How does an antibody hold a surface that mixes small alanines, bulky hydrophobic side chains and exposed charges? It has to cover the greasy parts while leaving charged groups and backbone with water or a suitable partner. That is the problem posed by this mostly helical patch of the chemotaxis protein CheY from Sphingobium.

Target sequence: MAELPRILLVEDDSRVAARIADMLEEADYAVDGPYATLADGMAALATRFPAGAVLDLALRGSDAGLLADDLDAYGIPYVFCSGAARHAVTGTHPHTPVLTKPDGIRDIIGTLDRLMH

Starting antibody Fv: VH: DVQLQESGPSLVKPSQTLSLTCSVTGDSMTSGLWSWIRKFPGNRLEYMGYVLYNGVTNYNPSLKSRISITRDTSKNQYYLDLNSVTTEDTATYYCANSRIMYWGQGTLVTVSA VL: DIVLTQSPATLSVTPGNSVSLSCRASQSVNNVLHWYQQKSHESPRLLIKFATKLESGIPSRFSGSGSGTDFTLSINSVETEDFGMYFCQQGQIVPYTFGGGTKLEIK

Here is the predicted structure of the unmutated complex.
């Protein structure tokens, strides 16, 4: 069997993180995370290179822009998840899909599949 | 653009601590992953570990109990301490930045009595 | 630890001829495989990143191919400045590891 593509998940809301992880695993993705902070997400990226990522825009006390910049530099496909439709980070990363919580999360698998193919 | 320069002693006695400094110019250490790598006689390269911009470290398990990598962002420097050295630690030591795009010039450290 | 095996250990070539250097990983490193050149008394120099992407400032006679476990560095029409050591390195998972190197020397 081929190894499952591994998705870096950075999300500080434990209920949202669990839901996303379950959806990813049900779609035959392996999950790296969830990580509740930007710092833990950055360390995870340094530890193991992921096939893709799901990144919460509203990480407490952090700017998701630093992690998004690294994902862009490495060519790693990723999506943002947000409780709000707009965030300054989306303006500096205009080509990255944004999935609005809670209802937009339903589209996460289709969006990742499209980005990774 | 980014330049890295190693400095420190070229000779260390067995059982002492090998301490090196990497000075970074042309980039700020406010982001990225900052590494130490060594090259043994015979051309074998070993990745020793890194320190992230936020102080988080990861060390090669072969060195875990002996190695410490720290940083001082106000000086734009990071450091290697390798404890309890033996002659097997004789190598050229390099610092390198997070994308492995820029290496320092290297400094030979000889461990001998 | 992921072992990278480079072959051949030494490659003798007449300038103007083309060569290929092999790097094989003990498990998949996807495309996170980089190639370096190191000449005597110099630090390593990045040539190819992510298996296939030519680093800025590196001559186009250098190219990389492969993914997963098998990777190749190709030098088209070797020049005298190309002689030296070539290393591959995986960045897929810590600890990052290096191949044992291929020495490219003049025939």
């Amino acid at each position: 069997m081929a190894e499952l593509p591994r998705i870096l998940l950075v999300e500080d809301d434990s209920r949202v993180a669990a839901r996303i992880a379950d959806m990813l695993e049900e779609a035959d993705y392996a999950v790296d995370g969830p990580y509740a902070t930007l710092a833990d997400g950055m360390a995870a990226l340094a530890t193991r290179f992921p096939a893709g990522a799901v990144l919460d825009l509203a990480l407490r006390g952090s700017d998701a822009g630093l992690l998004a910049d690294d994902l862009d530099a490495y060519g790693i496909p990723y999506v943002f998840c947000s409780g709000a439709a707009r965030h300054a980070v989306t303006g500096t990363h205009p080509h990255t899909p944004v999935l609005t919580k809670p209802d937009g999360i339903r589209d996460i698998i289709g969006t990742l599949d499209r980005l990774m193919h | 653009d980014v330049q890295l320069q190693e400095s420190g002693p070229s000779l260390v006695k067995p059982s002492q601590t090998l301490s090196l400094t990497c000075s970074v110019t042309g980039d700020s250490m406010t982001s990225g992953l900052w590494s130490w790598i060594r090259k043994f006689p015979g051309n074998r390269l070993e990745y020793m570990g890194y320190v992230l911009y936020n102080g988080v470290t990861n060390y090669n398990p072969s060195l875990k109990s002996r190695i410490s990598i720290t940083r001082d962002t106000s000086k734009n420097q990071y450091y290697l301490d390798l404890n309890s050295v033996t002659t097997e630690d004789t190598a050229t030591y390099y610092c390198a930045n997070s994308r492995i795009m820029y290496w320092g010039q290297g400094t030979l450290v000889t461990v001998s009595a | 630890d992921i072992v990278l095996t480079q072959s051949p250990a030494t490659l003798s070539v007449t300038p103007g001829n083309s060569v290929s250097l092999s790097c094989r990983a003990s498990q998949s490193v996807n495309n996170v495989l980089h190639w370096y050149q190191q000449k005597s008394h110099e630090s390593p120099r990045l040539l190819i990143k992510f298996a296939t992407k030519l680093e800025s400032g590196i001559p186009s006679r250098f190219s990389g191919s492969g993914s997963g476990t098998d990777f190749t560095l190709s030098i088209n029409s070797v020049e005298t400045e190309d002689f030296g050591m070539y290393f591959c390195q995986q960045g897929q998972i810590v600890p990052y590891t290096f191949g044992g190197g291929t020495k490219l020397e003049i025939k």

All structures and binding changes here come from computation, not observation. HC and LC mark the antibody's heavy and light chains, and residues without either label belong to the target. Numbering runs sequentially along each chain rather than following an antibody scheme. Each trial mutates the running best and is compared with it.

## Trial 1: LC 93

What does LC I93→N do to the starting design?

Prediction: It comes out far behind. The isoleucine, in CDR-L3, only grazes T47 and R48, yet with polar asparagine the model cannot settle on a binding arrangement. So light a contact does not explain the loss.

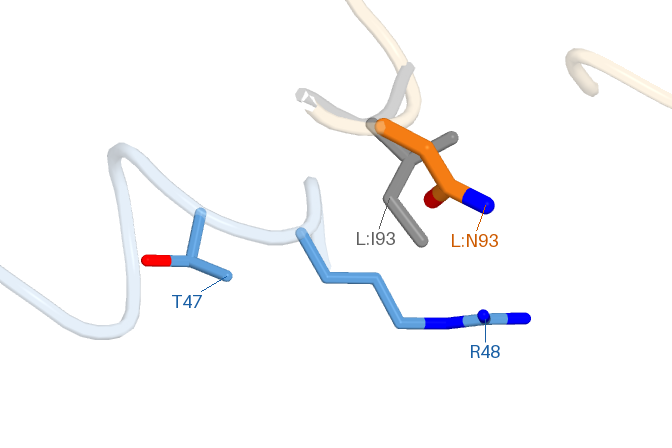
LC I93→N beside T47 and R48, with the old side chain gray, the new one orange and target residues blue. Only one of the repeated predictions is pictured each time, with dashes for its possible hydrogen bonds; only those that persist from model to model count as bonds in the text.

## Trial 2: LC 92

Does LC Q92→E make a difference?

Prediction: The two designs come out about level. The glutamine hydrogen-bonds to the backbone of F49 through both its side chain and its own backbone. Glutamate keeps the backbone link but trades the other for a salt bridge with R48, apparently an even exchange. Glutamine stays.

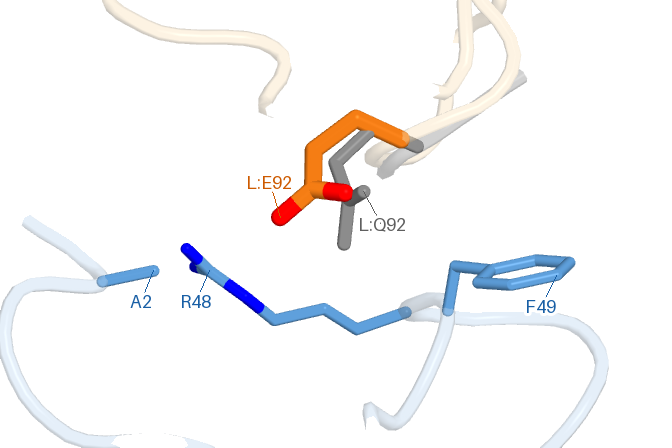
LC Q92→E with A2, R48 and F49.

## Trial 3: LC 93

How does LC I93→Y fare?

Prediction: A far weaker binder is expected. The slight contact with T47 and R48 again gives way to an uncertain complex. Since a small amide and a large ring both fare badly, isoleucine's branched, nonpolar shape may help hold CDR-L3 in position.

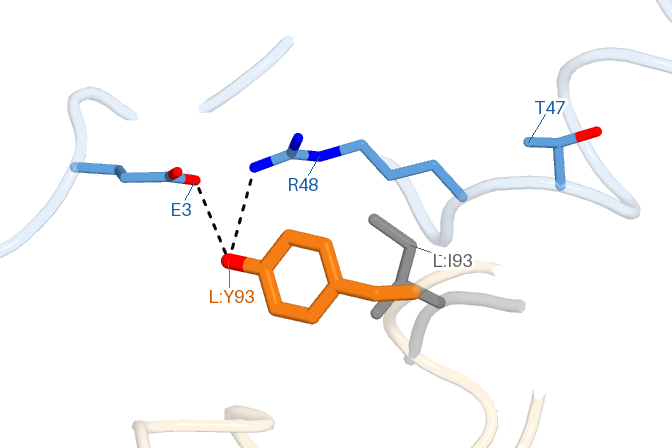
LC I93→Y with E3, T47 and R48.

## Trial 4: LC 32

What follows from LC V32→A?

Prediction: The mutant falls far behind. This CDR-L1 valine rests against the ring of F49, and with alanine no reliable placement emerges. Trimming two methyl groups probably leaves the phenylalanine poorly covered.

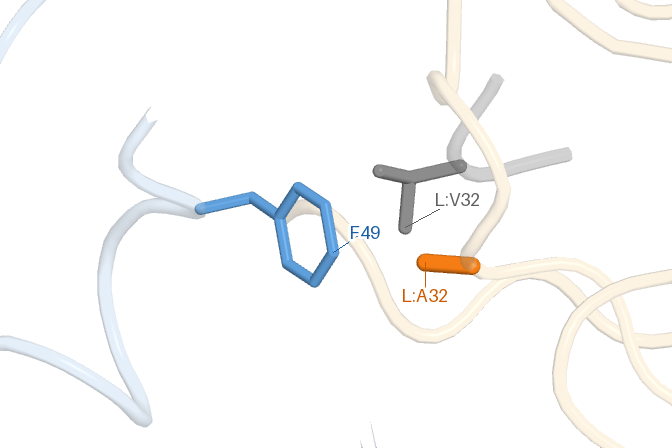
LC V32→A beside F49.

## Trial 5: HC 50

Where does HC Y50→V leave the design?

Prediction: Binding is expected to stay much the same. The CDR-H2 tyrosine lies against A46, whereas valine makes no lasting target contact. HC L52 loses A43 and LC Y96 loses its bond to A46, while HC N58 gains a hydrogen bond to T47, which may compensate. Tyrosine is retained.

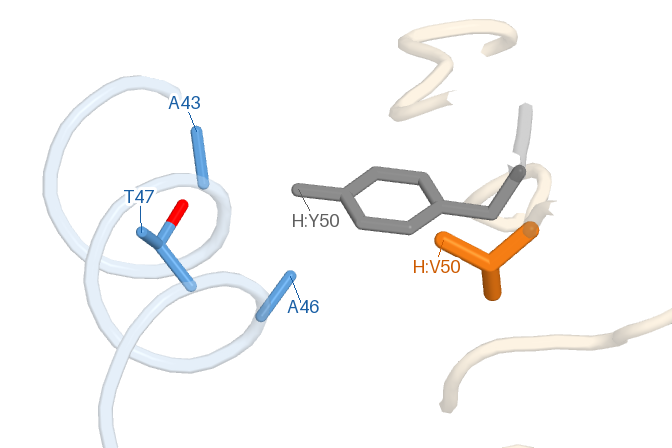
HC Y50→V with A43, A46 and T47.

## Trial 6: HC 33

What is the effect of HC L33→W?

Prediction: Tryptophan comes out ahead and enters the running best. In CDR-H1, leucine reaches only A46, but the indole spreads across L45, A46 and Y74. Its broad, flat face likely buries hydrophobic surface that leucine leaves open.

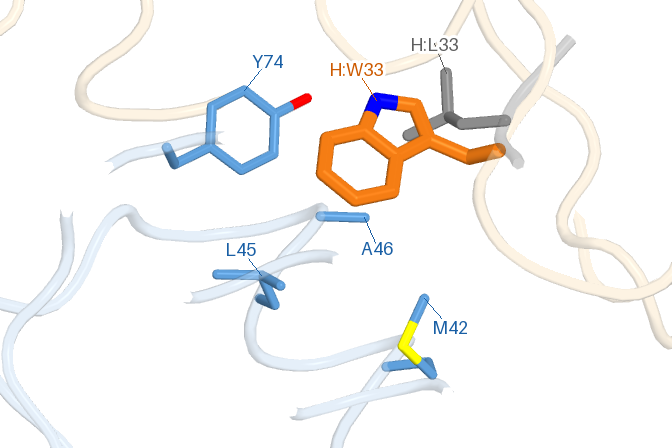
HC L33→W among M42, L45, A46 and Y74.

## Trial 7: LC 96

How does LC Y96→W compare?

Prediction: It is expected to be a weaker binder. This CDR-L3 tyrosine hydrogen-bonds to the backbone of A46, while tryptophan merely brushes that residue. The indole has a donor too, but seemingly cannot aim it at the same spot.

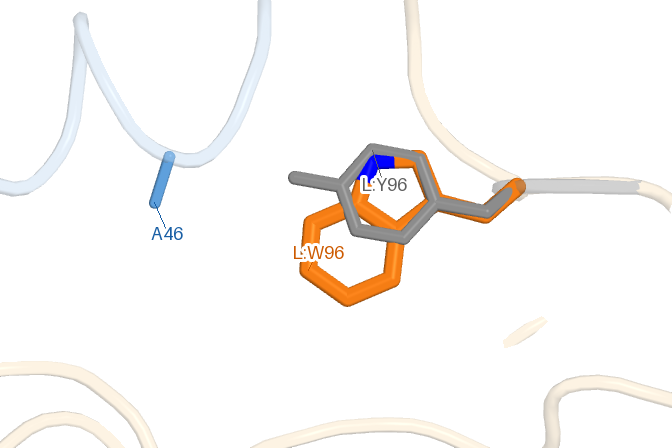
LC Y96→W beside A46.

## Trial 8: HC 56

What happens with HC V56→D?

Prediction: The mutant moves ahead and becomes the running best. Neither side chain at this CDR-H2 position keeps steady contact with the target. Nearby HC Y53, however, now lies against L38 and A39 and hydrogen-bonds to the A39 backbone. The benefit looks indirect, perhaps because aspartate favors a slightly different loop shape.

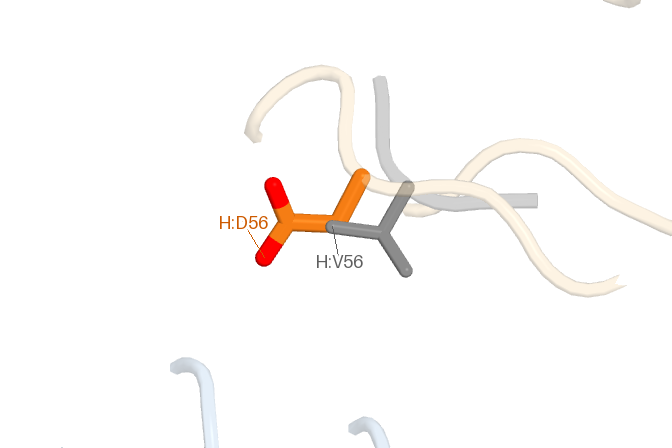
HC V56→D, with no target residue close enough to draw.

## Trial 9: LC 96

With HC D56 in place, what does LC Y96→W do?

Prediction: It lands far behind. Tyrosine's hydrogen bond to the A46 backbone is given up, and this time the model finds no convincing complex. A poor result in both backgrounds suggests that the rigid indole fits this position badly.

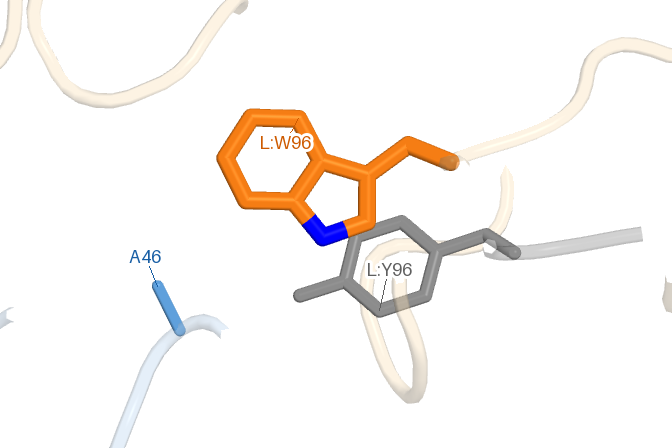
LC Y96→W near A46, in the design carrying HC D56.

## Trial 10: HC 33

What comes of the reversal HC W33→L?

Prediction: Weaker binding is expected. Tryptophan here covers M42, L45, A46 and Y74, and leucine retreats to A46 alone. HC S31 also leaves L66, and HC Y53 loses L38 and its bond to A39. The large ring seems to help seat its neighbors, and it stays.

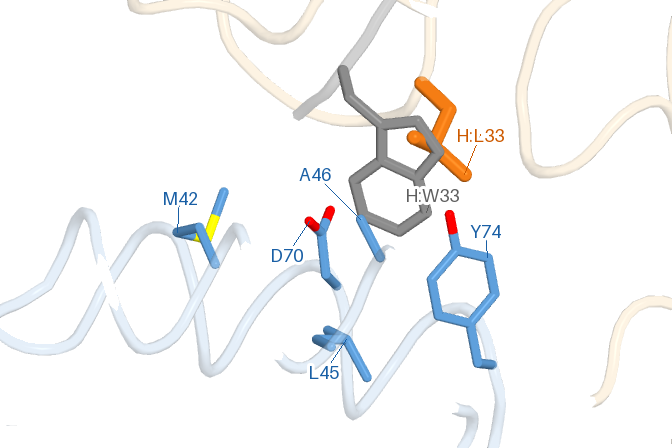
HC W33→L with M42, L45, A46, D70 and Y74.

## Trial 11: HC 98

Does HC S98→V change the picture?

Prediction: Valine comes out behind. The CDR-H3 serine only skims Y74, and valine gains a hydrogen bond to it through its backbone. But HC W33 and HC L52 lose M42, and HC Y53 loses L38. The branched side chain may nudge the heavy chain out of its fit.

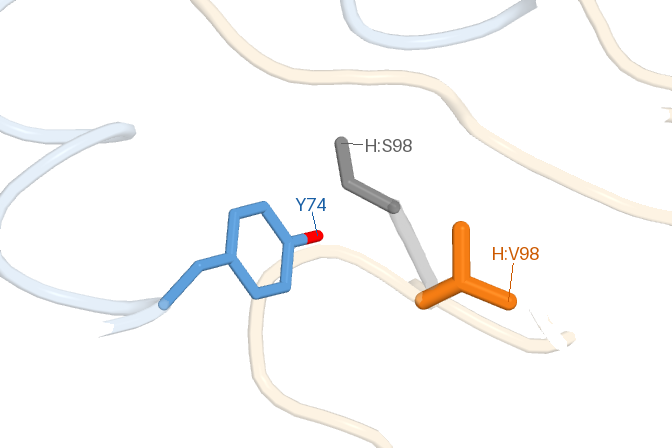
HC S98→V beside Y74.

## Trial 12: LC 50

What about LC F50→I?

Prediction: Neither design has a clear edge. Both side chains sit against F49 and Y74, so hydrophobic bulk may be enough at this CDR-L2 position. HC W33 loses Y74 while LC H34 picks it up, and hydrogen bonds form from HC Y50 to T47 and from LC K49 to the A73 backbone. Phenylalanine is kept.

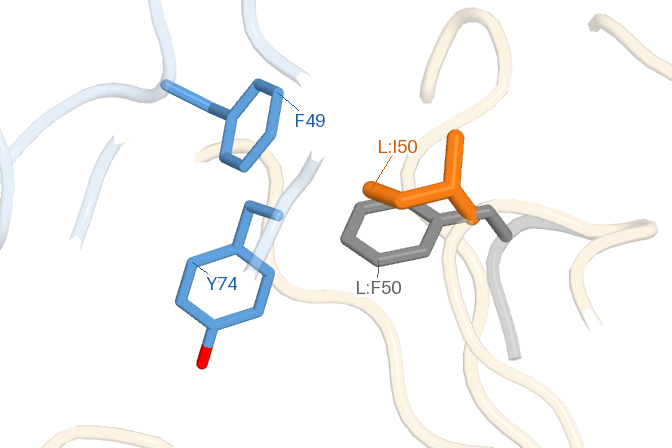
LC F50→I with F49 and Y74.

## Trial 13: LC 96

What does LC Y96→R bring?

Prediction: A far stronger binder is expected, and arginine joins the running best. Like tyrosine, it hydrogen-bonds to the A46 backbone. Its flexible, charged donor may suit a carbonyl better than tyrosine's hydroxyl or tryptophan's indole, though the contact alone does not explain so large a gain.

The heavy chain also resettles. The HC G32 backbone bonds to D70, HC S98 bonds to Y74, and HC Y53 reaches L66. Meanwhile HC S31 leaves L66, and HC W33 and HC L52 leave M42.

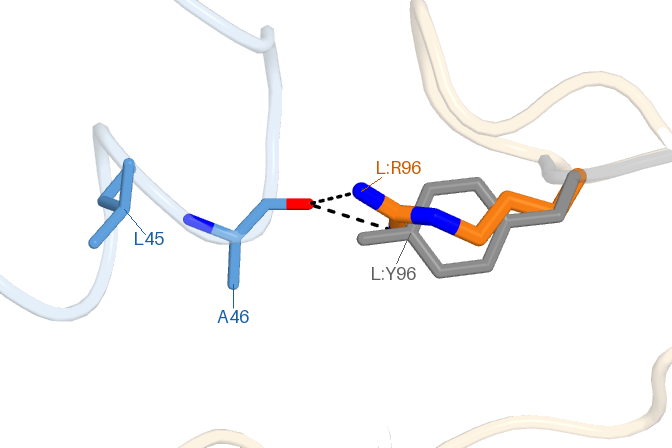
LC Y96→R with L45 and A46.

## Trial 14: HC 52

How does the design respond to HC L52→V?

Prediction: It drops far behind. The CDR-H2 leucine touches A43, and valine touches both M42 and A43. Other contacts appear too, including HC W33 with M42 and F49, but HC G32 loses its bond to D70 and HC Y53 loses L38 and L66. Leucine's length may set the spacing those interactions need.

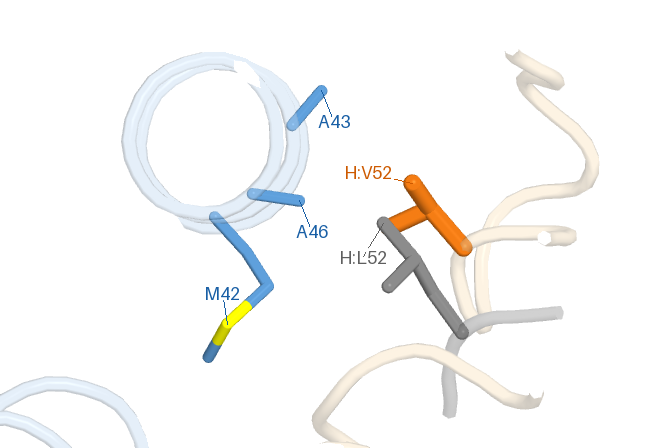
HC L52→V with M42, A43 and A46.

## Trial 15: LC 94

What results from LC V94→P?

Prediction: Much weaker binding is expected. This CDR-L3 valine rests on T47 and shares a backbone-to-backbone hydrogen bond with it. Proline touches T47 and R48 but has no amide hydrogen to donate, which likely explains why the bond disappears. The antibody shifts on the target, and despite some new packing, the HC G32 bond to D70, HC S98 bond to Y74 and HC Y53 contact with L66 are lost.

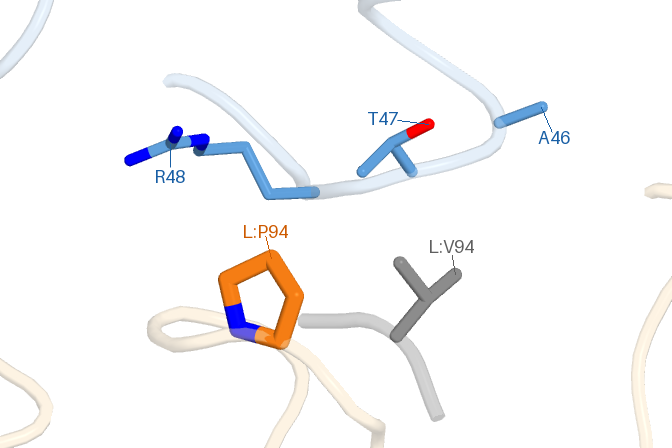
LC V94→P with A46, T47 and R48.

## Trial 16: HC 32

How does HC G32→E turn out?

Prediction: Glutamate comes out far behind. The CDR-H1 glycine hydrogen-bonds to D70 through its backbone, and the mutation replaces that bond with a negative charge close to the aspartate. HC Y53 also loses L38 and L66. Repulsion is the likely cause, possibly helped by the added bulk.

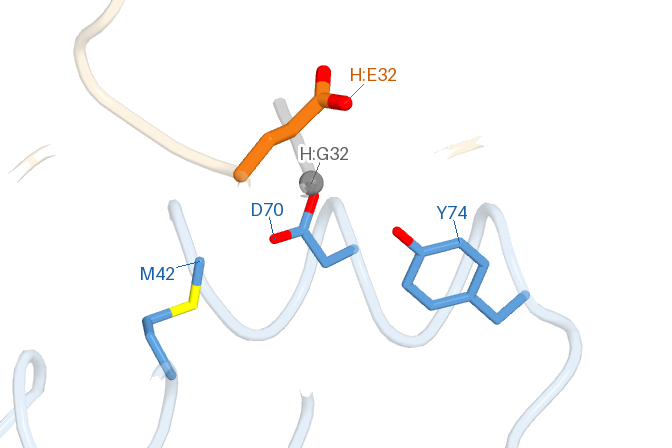
HC G32→E with M42, D70 and Y74.

## The overall best

The best design carries HC L33→W/HC V56→D/LC Y96→R. It comes out far ahead of the start in the prediction, and its interface is modelled with confidence.

Final sequence: VH: DVQLQESGPSLVKPSQTLSLTCSVTGDSMTSGWWSWIRKFPGNRLEYMGYVLYNGDTNYNPSLKSRISITRDTSKNQYYLDLNSVTTEDTATYYCANSRIMYWGQGTLVTVSA VL: DIVLTQSPATLSVTPGNSVSLSCRASQSVNNVLHWYQQKSHESPRLLIKFATKLESGIPSRFSGSGSGTDFTLSINSVETEDFGMYFCQQGQIVPRTFGGGTKLEIK

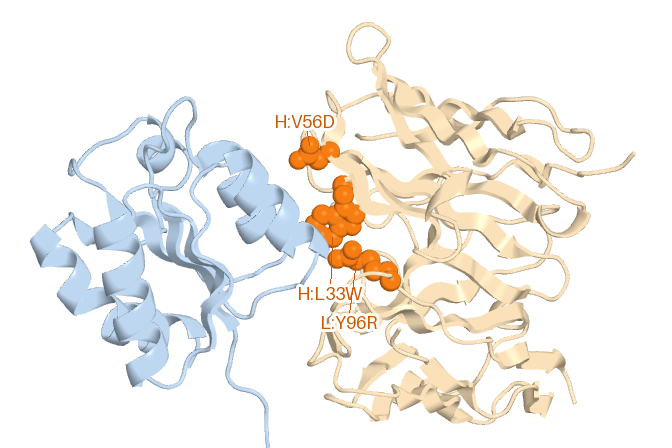
The whole final complex, with the target pale blue, the antibody pale orange and side chains that differ from the start as orange spheres.

## What this target wants

On the helices, the predictions favor broad aromatic cover: HC W33 over L45, A46 and Y74, and HC Y53 across L38, A39, M42 and L66. They prefer leucine at HC 52, aspartate just outside the interface at HC 56, and serine over valine at HC 98. D70 is met by the HC G32 backbone and a salt bridge from HC R99, a contact present from the start but not tested by mutation.

Around A46 through F49, the favored antibody bonds to the target's backbone, using arginine at LC 96 and the main chain of LC Q92 and LC V94. It keeps isoleucine at LC 93 and flanks F49 with valine at LC 32 and a hydrophobic side chain at LC 50. There is some latitude at LC 50, LC 92 and HC 50.

The predictions discourage an acid facing D70, proline at LC 94, tryptophan at LC 96, asparagine or tyrosine at LC 93, and shortening LC V32 or HC L52.